A tryptophan sits on a helix of Gem-associated protein 2, in the middle of the site covered by an 86-residue helical minibinder. All the structures and outcomes here come from a computer model's reading of the interface, and none was measured at the bench.

Target: MATVTAVLEYLNNWFEERSFVPQLGRWLYALLACLEKPLLPEAHSLIRQLARRCASVRATLETKDDERLSALNLLICLVARYFEQNDLADND

Starting binder: MNKYEEMLNIFLEVIGDKEKAKEIRELVKKNGYLSEKITRKKVLELLEKMLKFIKEGKSPDELEDFMKKYSPELTKILLGGAFIIN

That tryptophan is the target's Trp27, and binder helices 3 and 4 lie against it. Edited residues always belong to the binder. Each candidate is compared with the reference, the best design so far.

## Candidate 1: helices 3 and 4

With Leu47→Tyr and Tyr70→Val, the design is expected to be a much weaker binder. Leu47 rests on the target's Trp27 and Leu31. Tyrosine adds contacts and backbone hydrogen bonds, but the binder's Met50 loses the target's Val7 and Leu11, suggesting crowding. Val70 still touches the target's Trp27.

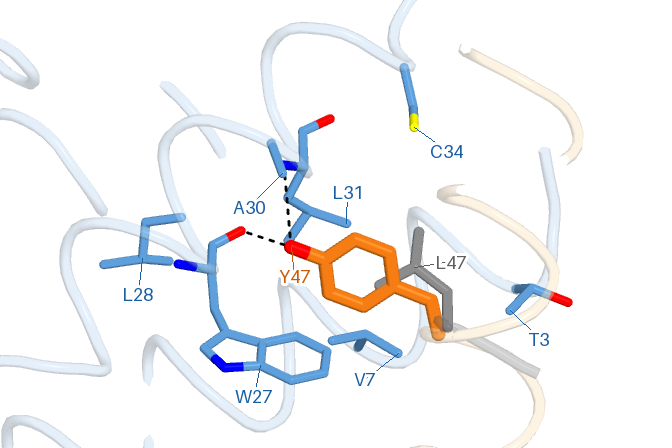
Leu47→Tyr near the target's Trp27 and Leu31, with the old side chain gray, the new one orange and target residues blue. In every panel, a dashed line is a polar contact in that particular model; the text follows the consensus of the predictions, so the two can differ.

## Candidate 2: helix 3

Leu46→Asn and Leu51→Phe leave predicted binding about the same. Asn46 nearly lets go of the target's Trp27, while Phe51 covers the target's Thr3, Ala6 and Val7 as leucine did. The reference stays.

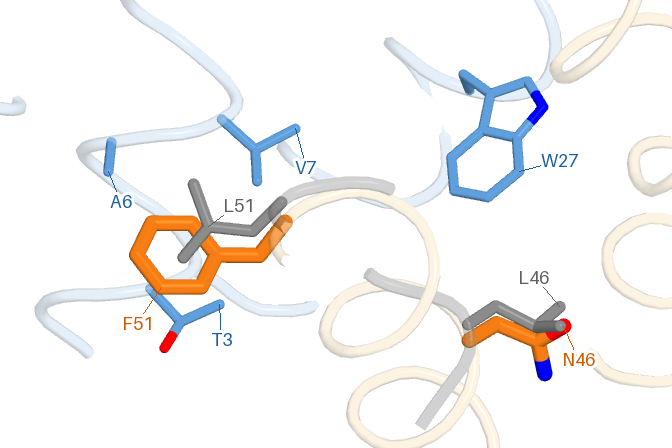
Leu46→Asn and Leu51→Phe beside the target's Thr3, Ala6, Val7 and Trp27.

## Candidate 3: helices 3 and 4 and the tail

Leu47→Phe, Leu74→Thr and Ile85→Gln are expected to make a far weaker binder. Phe47 reaches more of the target, but the smaller Thr74 gives up the target's Arg26 and Ala30, and Gln85 has no stable partner. Crowding at 47 or lost hydrophobic packing could be responsible.

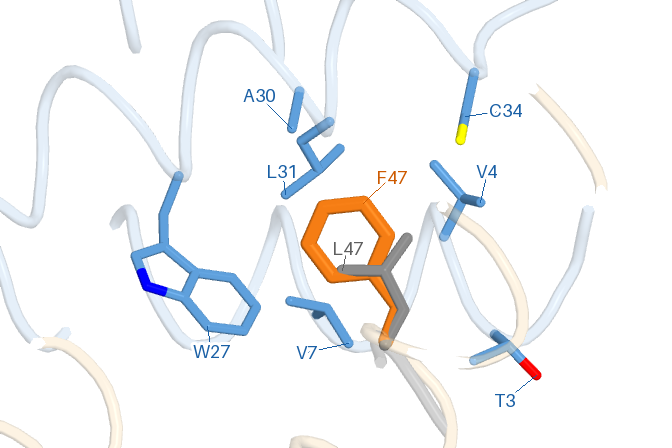
Leu47→Phe among the target's Val7, Trp27, Leu31 and Cys34.

## Candidate 4: helices 1 and 3 and a loop

Combining Tyr4→Asp, Arg40→His and Lys58→Glu gives what is expected to be a weaker binder. Arg40 forms a salt bridge with the target's Glu36 and a hydrogen bond to its Cys34 backbone. Histidine, shorter and mostly neutral, keeps neither. Asp4 also loses the target's Ala33, while position 58 stays peripheral.

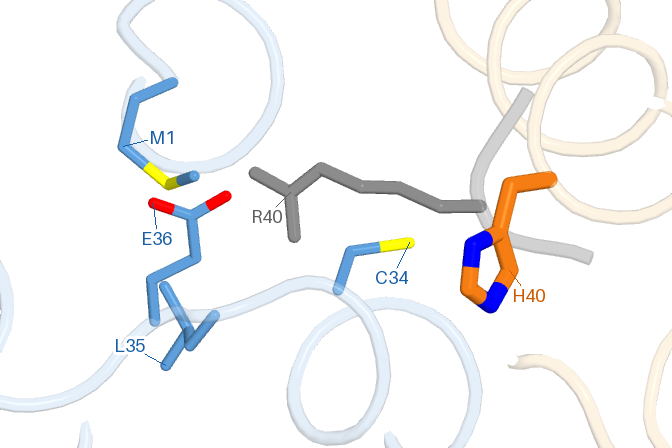
Arg40→His near the target's Cys34 and Glu36.

## Candidate 5: helices 1 and 3

After Phe11→Ala and Leu44→Met, the design is expected to be a stronger binder. Leu44 touches only the target's Cys34, whereas the long, flexible methionine also reaches its Thr3 and Val4. Ala11 still meets the target's Leu74, so the ring appears dispensable. Either edit may help, and both enter the reference.

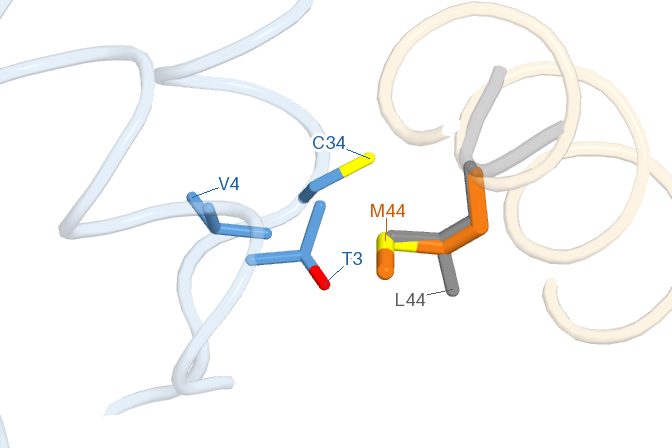
Leu44→Met with the target's Thr3, Val4 and Cys34.

## Candidate 6: helices 1, 4 and 5

Glu6→Gln, Ser71→Thr and Ala82→Glu yield an expected weaker binder. Ser71 hydrogen-bonds to the target's Arg26. Thr71 bonds to its Trp27 instead, and the binder's Met67 loses its own backbone bond to that residue, so the swap may upset the local network. Gln6 stays on the target's Tyr82, and Glu82 finds no lasting contact.

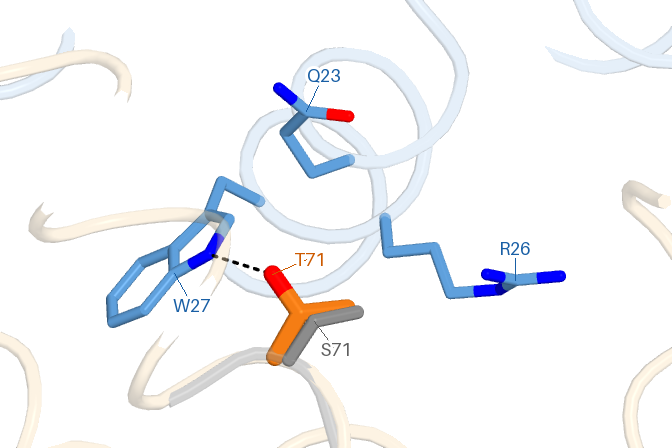
Ser71→Thr beside the target's Gln23, Arg26 and Trp27.

## Candidate 7: helices 4 and 5 and the tail

The design carrying Pro60→Lys, Phe83→Leu and Ile84→Phe is expected to be a stronger binder. Ile84 touches just the target's Leu74, but phenylalanine settles into a largely hydrophobic pocket that includes the target's Phe20, Gly25, Tyr29, Ala71 and Leu75. Leu83 picks up the target's Leu74, and Lys60 adds a salt bridge to its Glu17. Filling the pocket plausibly matters, though no edit is isolated. All three carry forward.

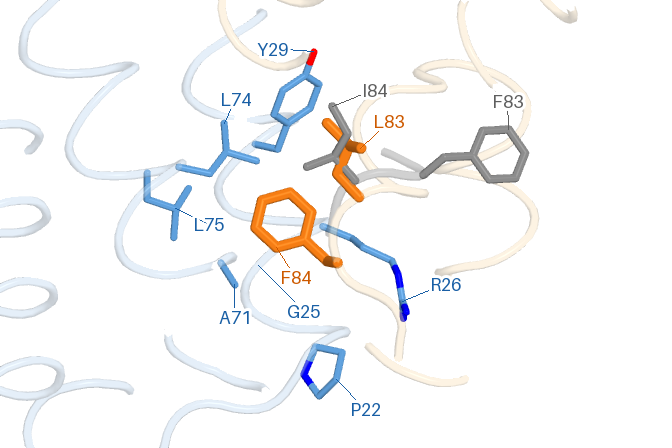
Ile84→Phe and Phe83→Leu near the target's Gly25, Tyr29 and Leu74, with the old binder laid onto the new pose.

## Candidate 8: helices 3 and 4

A much weaker binder is expected from Leu47→Gly and Glu64→Trp. Glycine all but abandons leucine's packing on the target's Trp27, Leu31 and Cys34, and tends to destabilize helices. Trp64 gains the target's Val21 but gives up glutamate's salt bridge to its Arg18 and hydrogen bond to its Gln23.

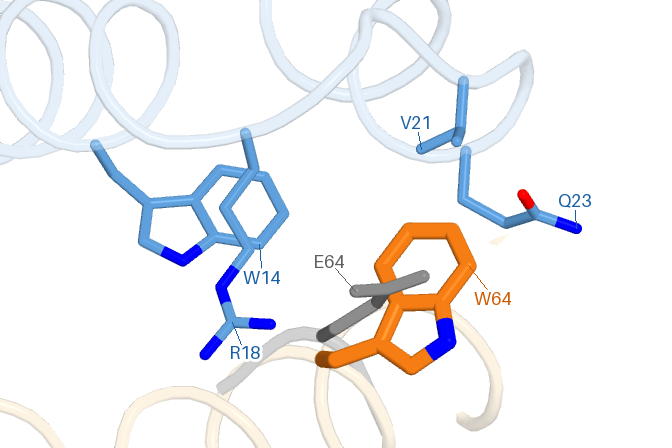
Glu64→Trp with the target's Trp14, Arg18, Val21 and Gln23.

## Candidate 9: helices 1 and 3

With Lys3→Arg and Leu46→Gln, the design is expected to be a comparable binder, and the reference stands. Arginine preserves the salt bridge to the target's Glu36 and the bond to its Leu35 backbone, though not the one to its Ala33. Gln46 still lies on the target's Trp27, so this position again seems to tolerate a polar residue.

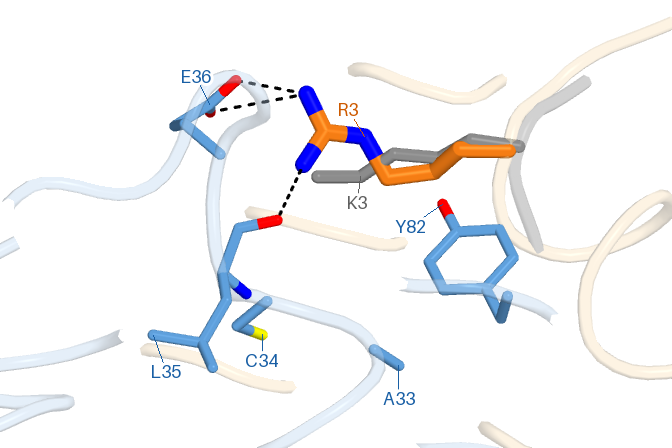
Lys3→Arg near the target's Ala33, Leu35 and Glu36.

## Candidate 10: the tail

Predicted binding hardly moves with Ile85→Gln and Asn86→His, and neither is kept. In this reference Ile85 only grazes the target's Arg26, so there is probably little to lose. His86 drops asparagine's hydrogen bond to the target's Glu67 without evident cost.

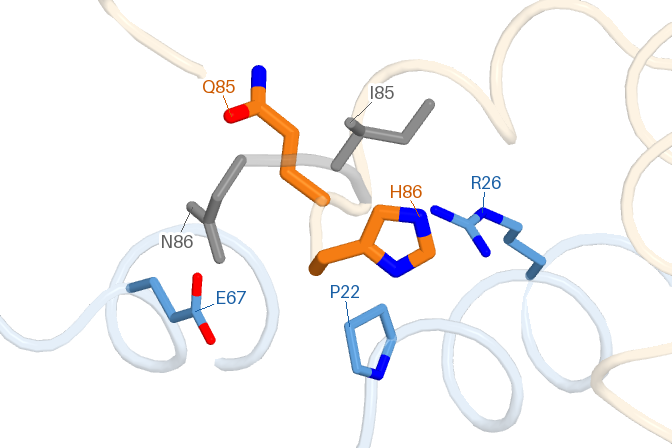
Ile85→Gln and Asn86→His near the target's Pro22, Arg26 and Glu67, with the old binder laid onto the new pose.

## Candidate 11: helices 1 and 4

Glu6→Leu plus Leu74→Phe is expected to produce a weaker binder. Both keep their target partners: Tyr82 for position 6, and Arg26, Trp27 and Ala30 for position 74. Some helix 3 packing disappears while other contacts form, leaving no clear explanation.

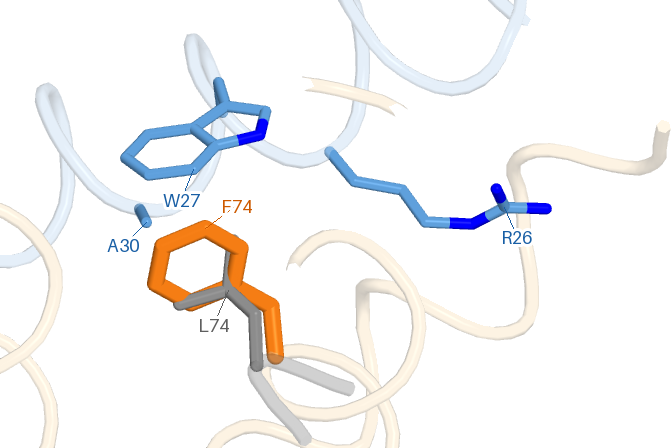
Leu74→Phe against the target's Arg26, Trp27 and Ala30.

## Candidate 12: helices 1 and 4

Together, Tyr4→Val, Met7→Tyr and Lys60→Phe are expected to give a far weaker binder. Val4 loses the target's Ala33, and Phe60 cannot form the salt bridge to its Glu17. Tyr7 retains methionine's neighbours, including the target's Tyr29, Leu32 and Tyr82, and adds a backbone hydrogen bond, but a rigid ring may fit this recess less well.

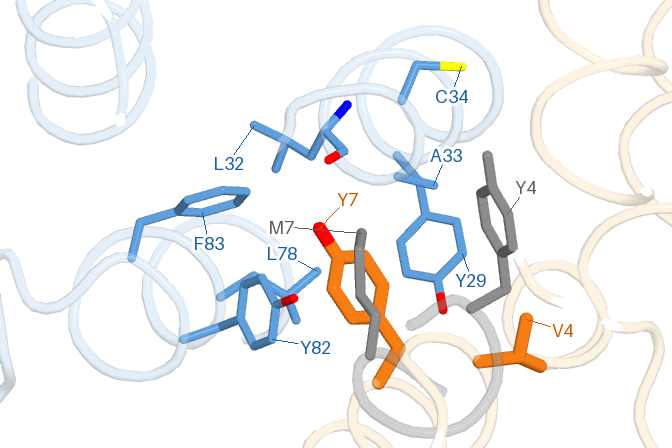
Met7→Tyr and Tyr4→Val near the target's Tyr29, Leu32, Ala33 and Tyr82.

## Candidate 13: helix 3, a loop and the tail

With Ile54→Val, Leu78→Arg and Ile85→Met, expect a much weaker binder. The binder's Leu78 covers the target's Tyr29 and Ala30, and arginine loses both, perhaps because this nonpolar patch offers its charge no partner. Val54 stays on the target's Tyr10, and Met85 remains marginal.

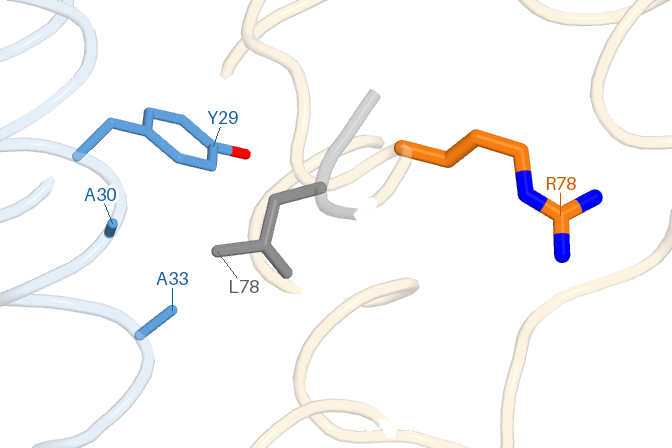
Leu78→Arg near the target's Tyr29, Ala30 and Ala33.

## Candidate 14: helix 4 and the tail

Leu63→Ile and Ile85→Tyr are expected to make a stronger binder. Where isoleucine only brushes the target's Arg26, Tyr85 spreads its ring over the target's Phe20, Pro22, Glu67, Arg68 and Ala71, and its backbone bonds to Arg26. Ile63 keeps the target's Tyr10 but loses its Trp14, making the tail the likelier source of the gain. Both edits join the reference.

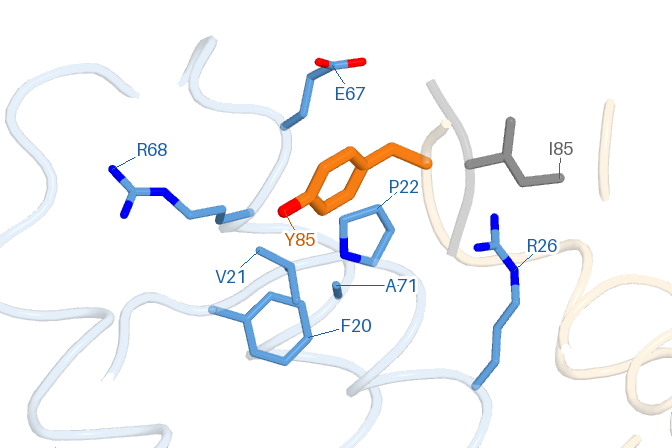
Ile85→Tyr among the target's Phe20, Pro22, Arg26, Arg68 and Ala71.

## Candidate 15: helix 1 and the tail

Adding Leu8→Phe, Glu13→Asn and Tyr85→Trp results in an expected weaker binder. Trp85 keeps tyrosine's contacts and adds the target's Val21, while position 8 stays at the fringe. Neutral Asn13 forfeits the salt bridge to the target's Arg81, a plausible cause.

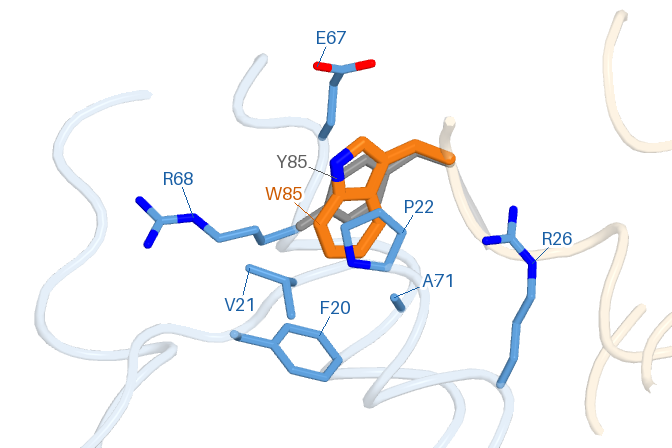
Tyr85→Trp with the target's Phe20, Val21, Pro22 and Arg68.

## Candidate 16: the tail

The pair Phe84→Thr and Asn86→Glu is expected to leave a far weaker binder. Neither new residue holds onto the target. The hydrophobic pocket loses its ring, and both positions lose hydrogen bonds to the target's Arg26. Threonine is probably too small and polar to replace phenylalanine here.

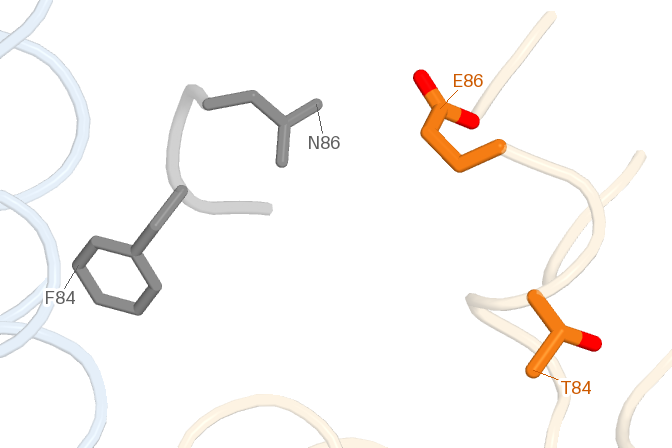
Phe84→Thr and Asn86→Glu, with the old binder laid onto the new pose and no target residue close enough to draw.

## Candidate 17: the tail

Phe84→Lys with Tyr85→Val is expected to be a much weaker binder. Both positions lose their packing around the target's Phe20 and Ala71 and their backbone bonds to its Arg26. A charged lysine and a short valine apparently cannot anchor the tail.

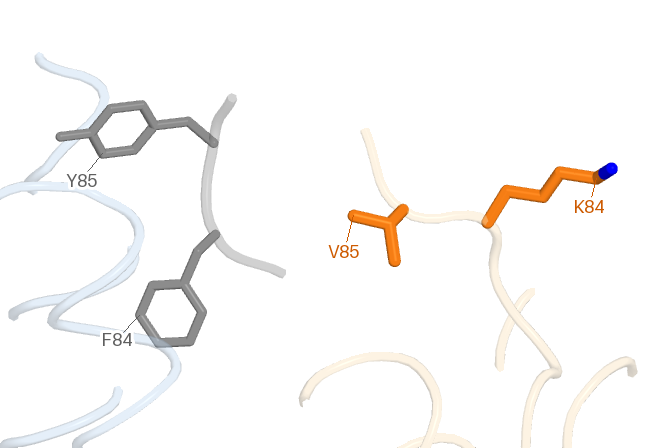
Phe84→Lys and Tyr85→Val, with the old binder laid onto the new pose and no target residue within drawing range.

## Candidate 18: helix 4

Ile63→Leu and Glu64→Asn are expected to give an equivalent binder, so the reference is unchanged. Leu63 regains the target's Trp14. Asn64 loses the salt bridge to the target's Arg18 but still bonds to its Gln23. Either the effects cancel or both are small.

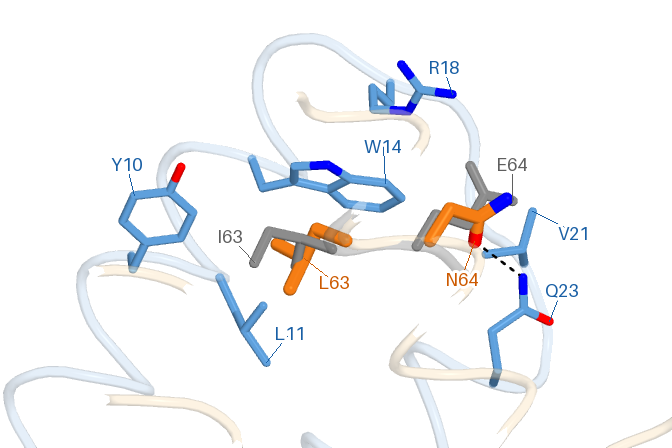
Ile63→Leu and Glu64→Asn near the target's Tyr10, Trp14, Arg18 and Gln23.

## What the predictions favor

The best design is candidate 14, which carries Phe11→Ala, Leu44→Met, Pro60→Lys, Leu63→Ile, Phe83→Leu, Ile84→Phe and Ile85→Tyr. It is expected to be a much stronger binder than the starting design, and its interface is modelled with confidence.

Final binder: MNKYEEMLNIALEVIGDKEKAKEIRELVKKNGYLSEKITRKKVMELLEKMLKFIKEGKSKDEIEDFMKKYSPELTKILLGGALFYN

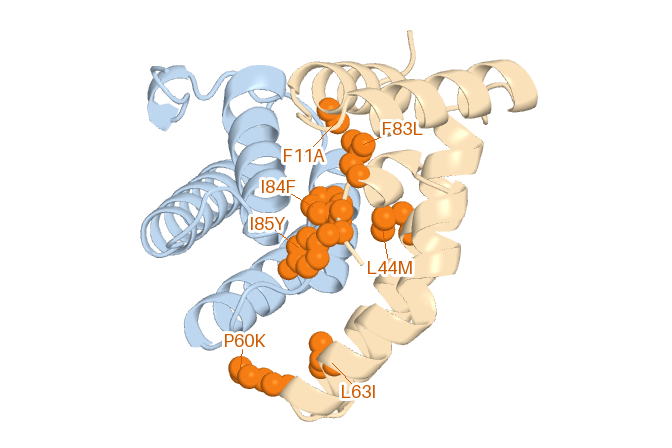
The final complex, with the target pale blue, the binder pale orange and side chains that differ from the start as orange spheres.

The predictions favor aromatic rings at binder positions 84 and 85, with phenylalanine in the pocket by the target's Gly25 and Tyr29 and tyrosine beside its Phe20 and Pro22. Along the target's Trp27 and Ala30, they favor leucines at binder positions 47, 74 and 78, supported by methionines at 50 and 67. Methionine also appears to suit positions 7 and 44.

Around this core, the favored designs pair the binder's Glu13, Arg40 and Lys60 with the target's Arg81, Glu36 and Glu17, respectively. Binder positions 46 and 63 look more forgiving.

Since edits always came in groups, the warnings are inferences: avoid rings or glycine at 47, a charge at 78, and small polar or charged residues at 84. Extra contacts alone do not guarantee stronger predicted binding.